# Design review: a minibinder against a thiamine phosphate synthase/TenI domain

The surface this binder covers is a patch of largely hydrophobic strand residues, bordered by loops and helices that offer charged side chains, amides and exposed backbone. It belongs to a thiamine phosphate synthase/TenI domain-containing protein from Eubacteriales. The binder has 67 residues and three helices.

Target sequence: MYENMIAITNRHLCDEFSYFEQLQFIASLHPKAIVLREKDLSPEEYAELAGKAIEICNNENVMLILHNFYDVAIKCNHPFIHLPLHILSELDKQKGSFFKIKGTSVHSVEDMLLAKKLGADYAFAGNIYETDCKKGLAGRGLDFLKSVVEIADFPVYAIGGITAARMPEILQAGAAGGCMMSGFMKMTP

Starting binder: QSLEELDELDEQRFRRRREFVPGPSERFLRNRSPEEVRAYRRRLRRKLRDLREYVEEQQEERRRRRQ

All structures here are computed, so every effect on binding is a prediction, not a measurement. Mutated positions always belong to the binder.

## Helix 3 and the surface around target F80

The first variant combines D to R at position 50 with L to M at position 51, and the predicted verdict is a loss against the starting design. Binder D50 only grazes target K100, while L51 rests on target F80 and I101. The variant cannot be placed reliably, and neither mutation can be blamed alone.

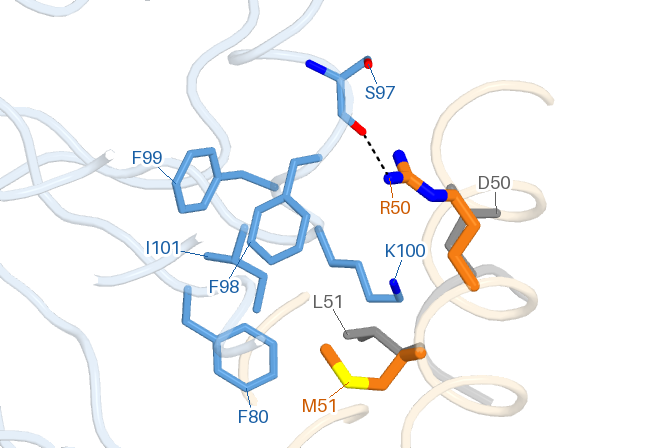
L to M at position 51 and D to R at position 50 near target F80, K100 and I101, with old side chains gray, new ones orange and target residues blue. The close-ups each come from a single predicted structure, whose polar contacts are dashed; the description keeps to bonds found in a majority of the models.

The predicted effect of Y to F at position 54 is stronger binding. Both rings lie against target P79, F80 and K100, so the contacts do not explain the gain; perhaps the hydroxyl is costly to bury there. F54 is carried forward.

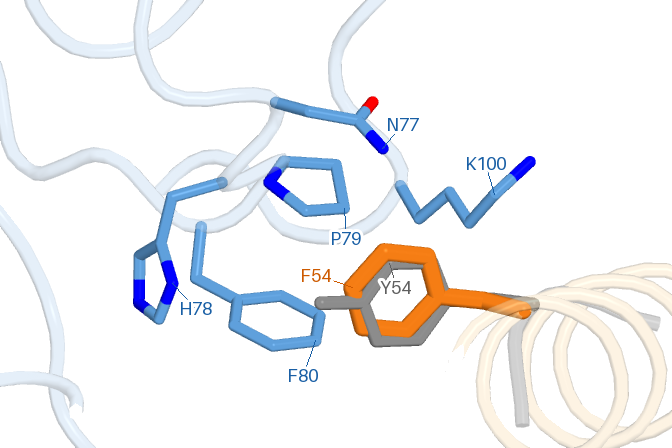
Y to F at position 54, beside target P79, F80 and K100.

The model suggests that R to I at position 27 with L to P at position 51 leaves affinity far lower. Binder R27 had been brushing target E150, and L51 covering target F80. No dependable pose emerges, plausibly because proline disrupts helix 3, although its effect is not isolated.

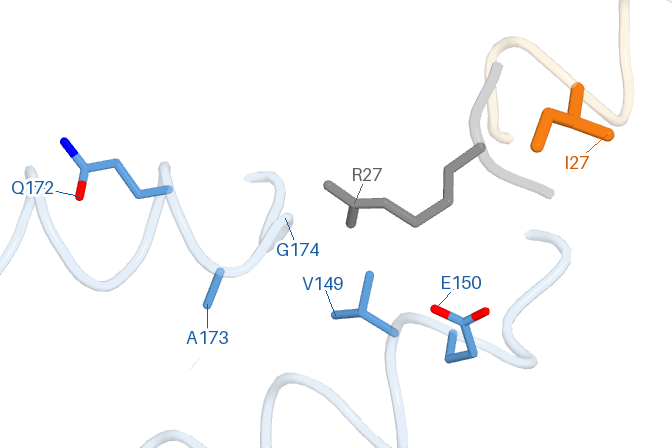
R to I at position 27, overlaid on the earlier pose near target E150, Q172 and A173.

## Helix 1 and the hydrophobic strands

Per the model, binding after R to Q at position 17 moves sharply downward. Either side chain contacts target M63 and F80. Elsewhere, binder V21 leaves target I101 and binder R32 approaches the similarly charged target K116, changes that do not clearly account for so large a drop.

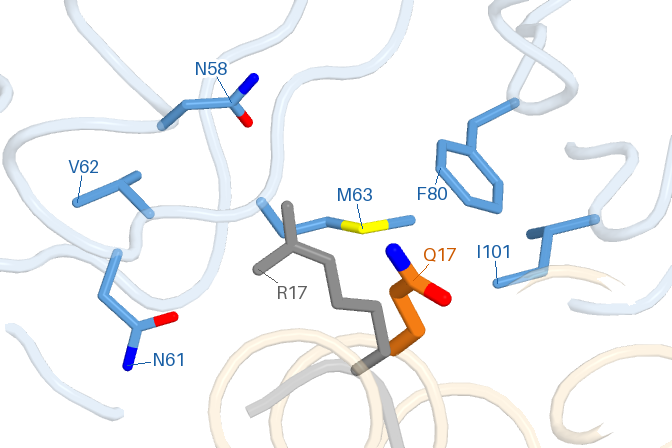
R to Q at position 17, beside target M63 and F80.

If F to I at position 20 with F to N at position 28 is tested, it should come out far behind the best design so far. Binder F20 nests among target I6, K32, A33, M63, I65, I101, Y122 and Y157, whereas F28 hardly reaches target D153. The variant finds no convincing placement, and an underfilled pocket is the likelier cause.

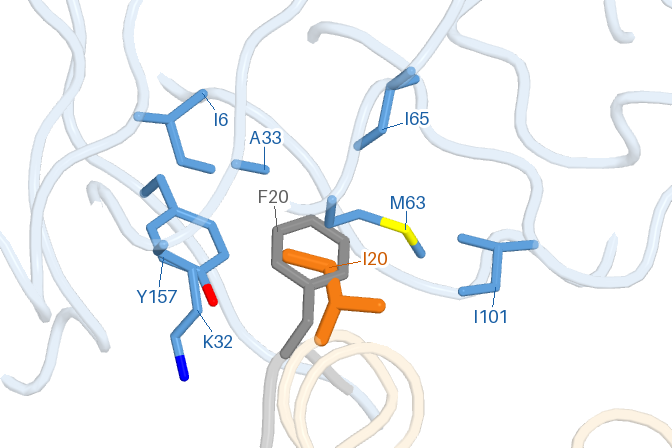
F to I at position 20, among target I6, M63, I65, I101 and Y157.

For R to Y at position 17, F to Y at position 20 and R to K at position 43 together, the computed verdict is a large loss. Binder Y17 still meets target M63 and F80, and position 43 has no lasting contact either way. Y20 hydrogen bonds to the backbone of target K32 but loses target I6, A33, I65, Y122 and Y157, suggesting that its hydroxyl keeps the ring from seating fully.

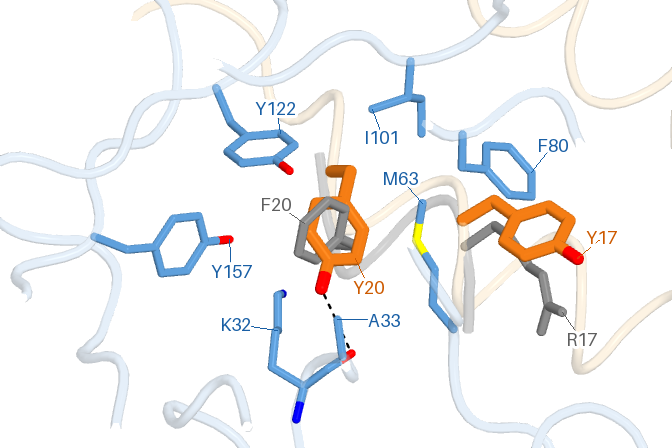
F to Y at position 20 and R to Y at position 17, with target K32, M63, F80 and I101.

Combining F to S at position 20, R to Y at position 27 and Q to L at position 58 is expected to weaken binding greatly. Binder R27 and Q58 had only skimmed target E150 and N58, respectively. With no trustworthy pose, the cause is uncertain, but a small polar serine seems a poor substitute for the buried ring.

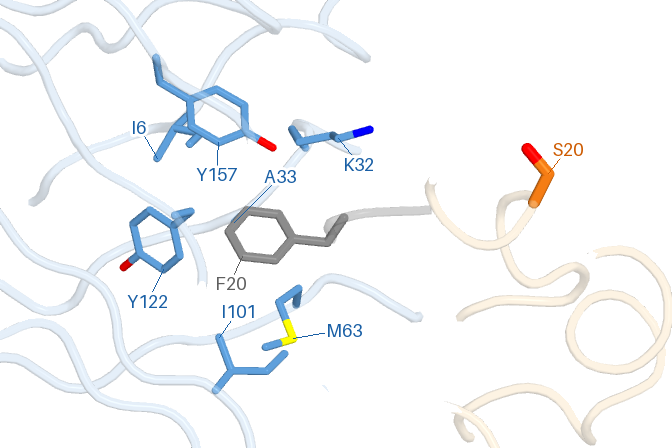
F to S at position 20, overlaid on the earlier pose among target I6, M63, Y122 and Y157.

The model suggests that L to R at position 9 with R to Q at position 17 raises affinity. Binder L9 had no stable contact, while R9 lightly reaches target N58, N59 and N61; Q17 stays on target M63 and F80. Binder Q12 gains a hydrogen bond to target N61, and binder R32 a salt bridge to target D153. Since Q17 alone fares badly, R9 appears to make the difference, perhaps indirectly. Both mutations are kept.

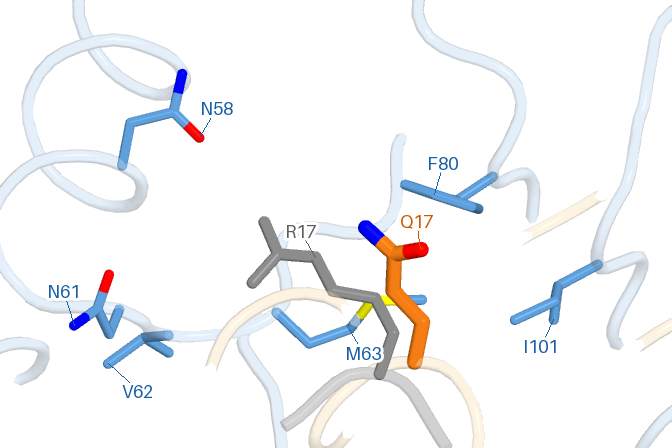
R to Q at position 17, with target N61, M63 and F80.

## The rim at target D153, K32 and P79

Modelled binding after R to Y at position 32 moves downward. Tyrosine removes the like-charge encounter with target K116, but trades the salt bridge with target D153 for a glancing touch. The bridge seems worth more than the repulsion costs.

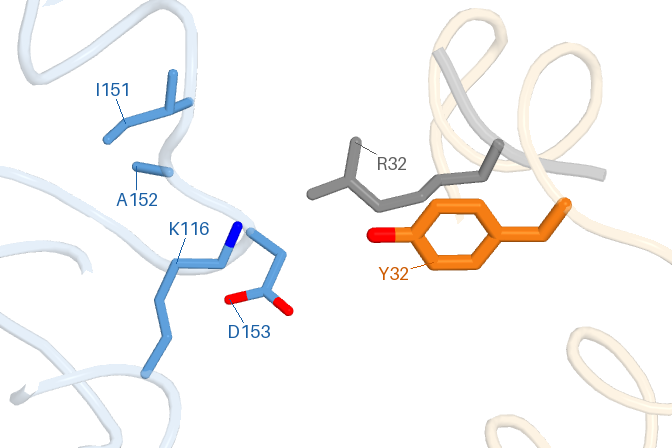
R to Y at position 32, near target K116 and D153.

A variant with R to K at position 16, E to N at position 19 and R to K at position 32 should fall far behind the best design so far. Position 16 loses its hydrogen bond to the backbone of target N61, and position 19 its salt bridge with target K32. The binder shifts, its N19 pairing backbone to backbone with target M63 and its K32 bonding to the backbone of target V149, E150 and A152. These new bonds apparently do not offset the contacts lost along helix 1.

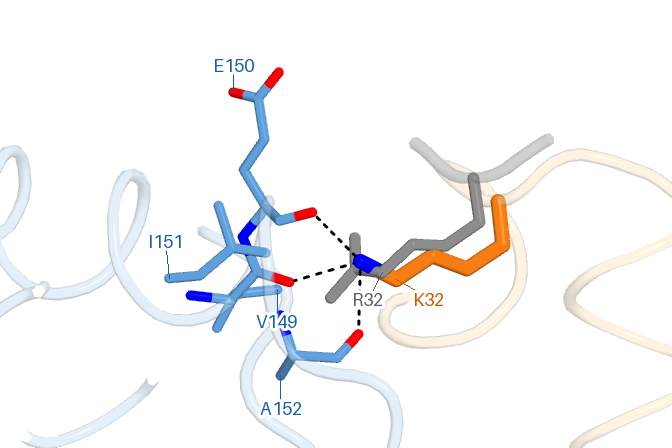
R to K at position 32 near target V149, E150 and A152, with the old binder overlaid on the new pose.

For E to S at position 19, the predicted verdict is neutral. A hydrogen bond to target K32 replaces the salt bridge, suggesting that the charge is dispensable. The design retains E19.

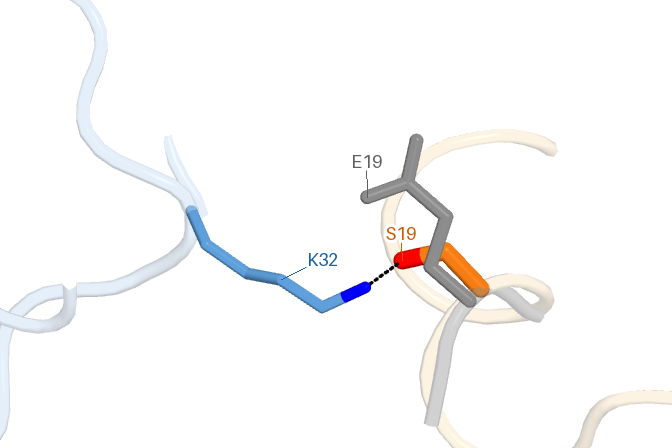
E to S at position 19, beside target K32.

E to Y at position 19 with F to H at position 54 is predicted to give much weaker binding. Binder Y19 lies on target M63 instead of bridging to target K32, while H54 keeps the phenylalanine's partners. The pose moves, and binder Q12, R13 and R16 lose their hydrogen bonds around target N58 and N61. Either mutation could contribute.

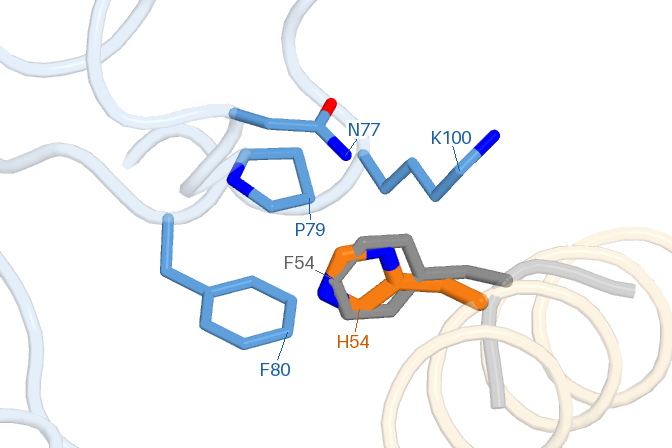
F to H at position 54, with target P79, F80 and K100.

The model suggests that F to I at position 54 leaves affinity far lower. Isoleucine holds target K100 but loses target P79 and F80, and the salt bridge from binder R32 also goes. A flat ring probably spans this surface better than a short, branched side chain.

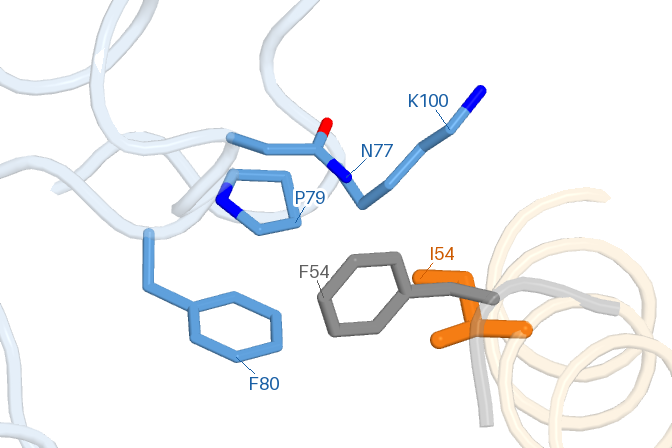
F to I at position 54, with target P79, F80 and K100.

## The polar edges around target N58, F154 and Q172

Per the model, binding after R to N at position 13 moves upward. Asparagine preserves the hydrogen bond to the backbone of target N58, packs against that residue and adds a bond to target N61. Binder R9 now engages target E55, N58 and N59, although F54 slips off target F80 and K100. The short amide may fit this asparagine-rich edge more closely, and N13 is kept.

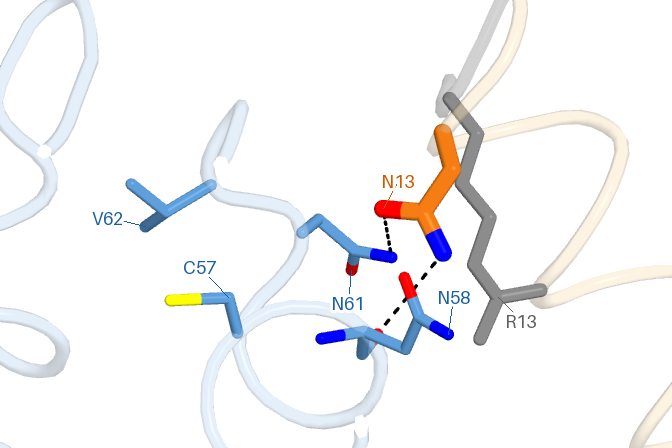
R to N at position 13, beside target N58 and N61.

If tested together, R to V at position 16, F to Q at position 28 and Q to R at position 58 should come out ahead of the best design so far. Position 16 exchanges bonds to the backbone of target P31 and N61 for packing against target N61 and M63. Position 28 stops leaning on target D153 and hydrogen bonds to the backbone of target V149 and F154. Position 58 gives up a bond to target N77 and just brushes target N58. All three are carried forward, with their shares of the gain unresolved.

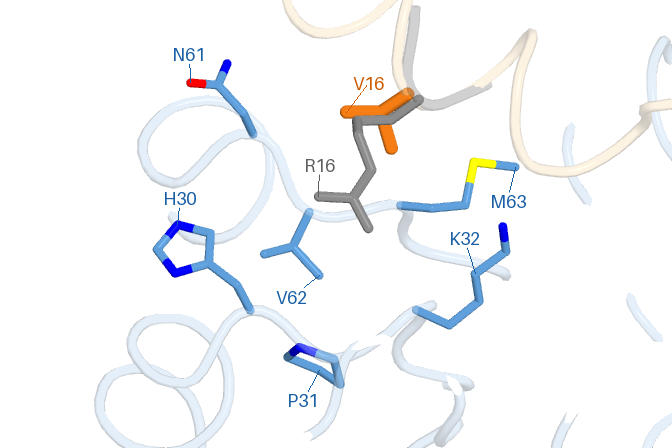
R to V at position 16, near target P31, N61 and M63.

For R to L at position 9 with Q to V at position 28, the computed verdict is a loss. Leucine forfeits the salt bridge to target E55 and the hydrogen bond to target N59. Valine cannot reproduce glutamine's bonds to the target backbone and scarcely meets target A152.

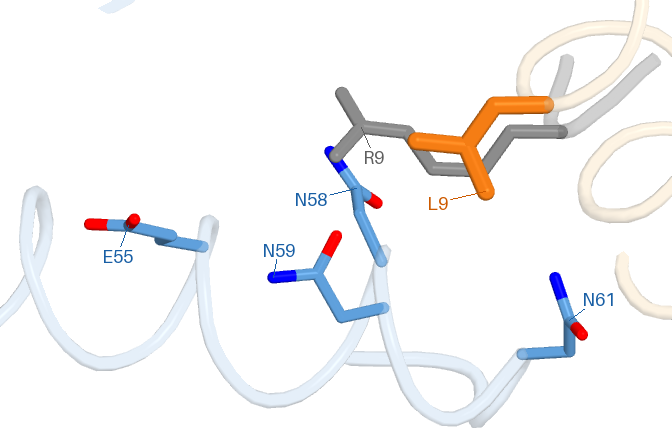
R to L at position 9, near target E55, N58 and N59.

R to L at position 9 alone is also expected to weaken binding. The same polar contacts disappear, leaving only faint contact with target N58, N59 and N61. This isolates the value of arginine, probably its reach and its charge opposite target E55.

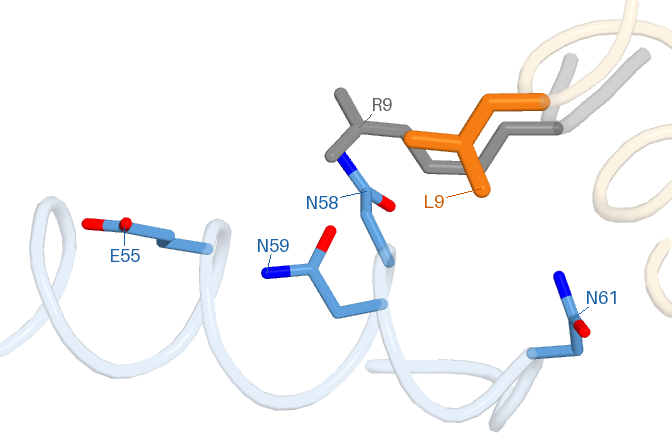
R to L at position 9, with target E55, N58, N59 and N61.

The model suggests that E to Q at position 19 with R to N at position 27 lowers affinity. Position 19 loses its backbone hydrogen bond to target K32. Binder R27 had bonded to the backbone of target Q172 and A173 and lain against target G174; asparagine, presumably too short, makes no persistent contact. The two effects are not separated.

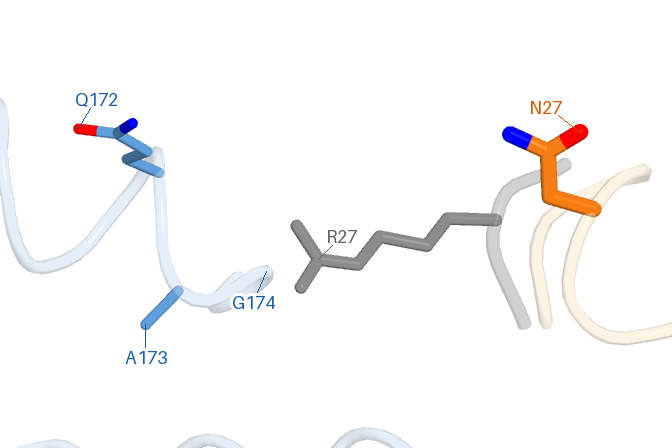
R to N at position 27, near target Q172, A173 and G174.

## The whole interface

The best design overall differs from the start by R9, N13, V16, Q17, Q28, F54 and R58. It is predicted to be far better than the starting binder, and its interface is modelled with confidence.

Final binder: QSLEELDERDEQNFRVQREFVPGPSERQLRNRSPEEVRAYRRRLRRKLRDLREFVEERQEERRRRRQ

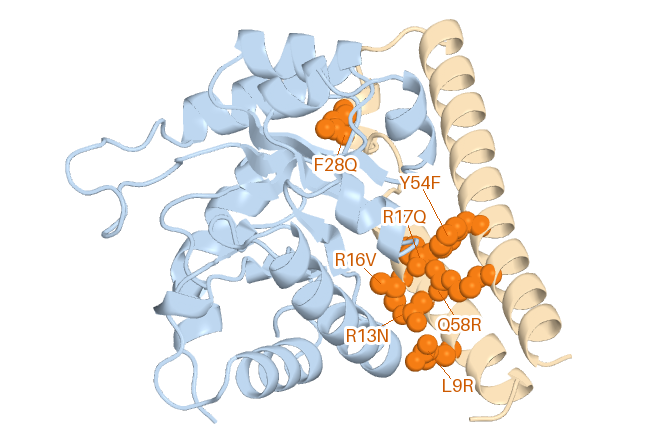
The final complex, with the target pale blue, the binder pale orange and side chains that differ from the start as orange spheres.

The predictions favor phenylalanine at binder position 20, filling the pocket among the target's strands, and another at position 54 beside target P79. Binder V16, Q17 and L51 extend the packing across target M63, F80 and I101, though none is shown to help on its own.

Around that core, they favor polar side chains matched to the rim: arginine at 9 for target E55, asparagine at 13 for target N58 and N61, and arginine at 32 for target D153. Binder R27 and Q28 bond to exposed target backbone, with support only from combined mutations, and position 19 tolerates serine.

They argue against isoleucine at 54, leucine at 9, tyrosine at 32, and glutamine at 17 without arginine at 9. Replacing binder F20 or L51 also looks unwise: every variant that does so falls behind, although each carries other mutations too.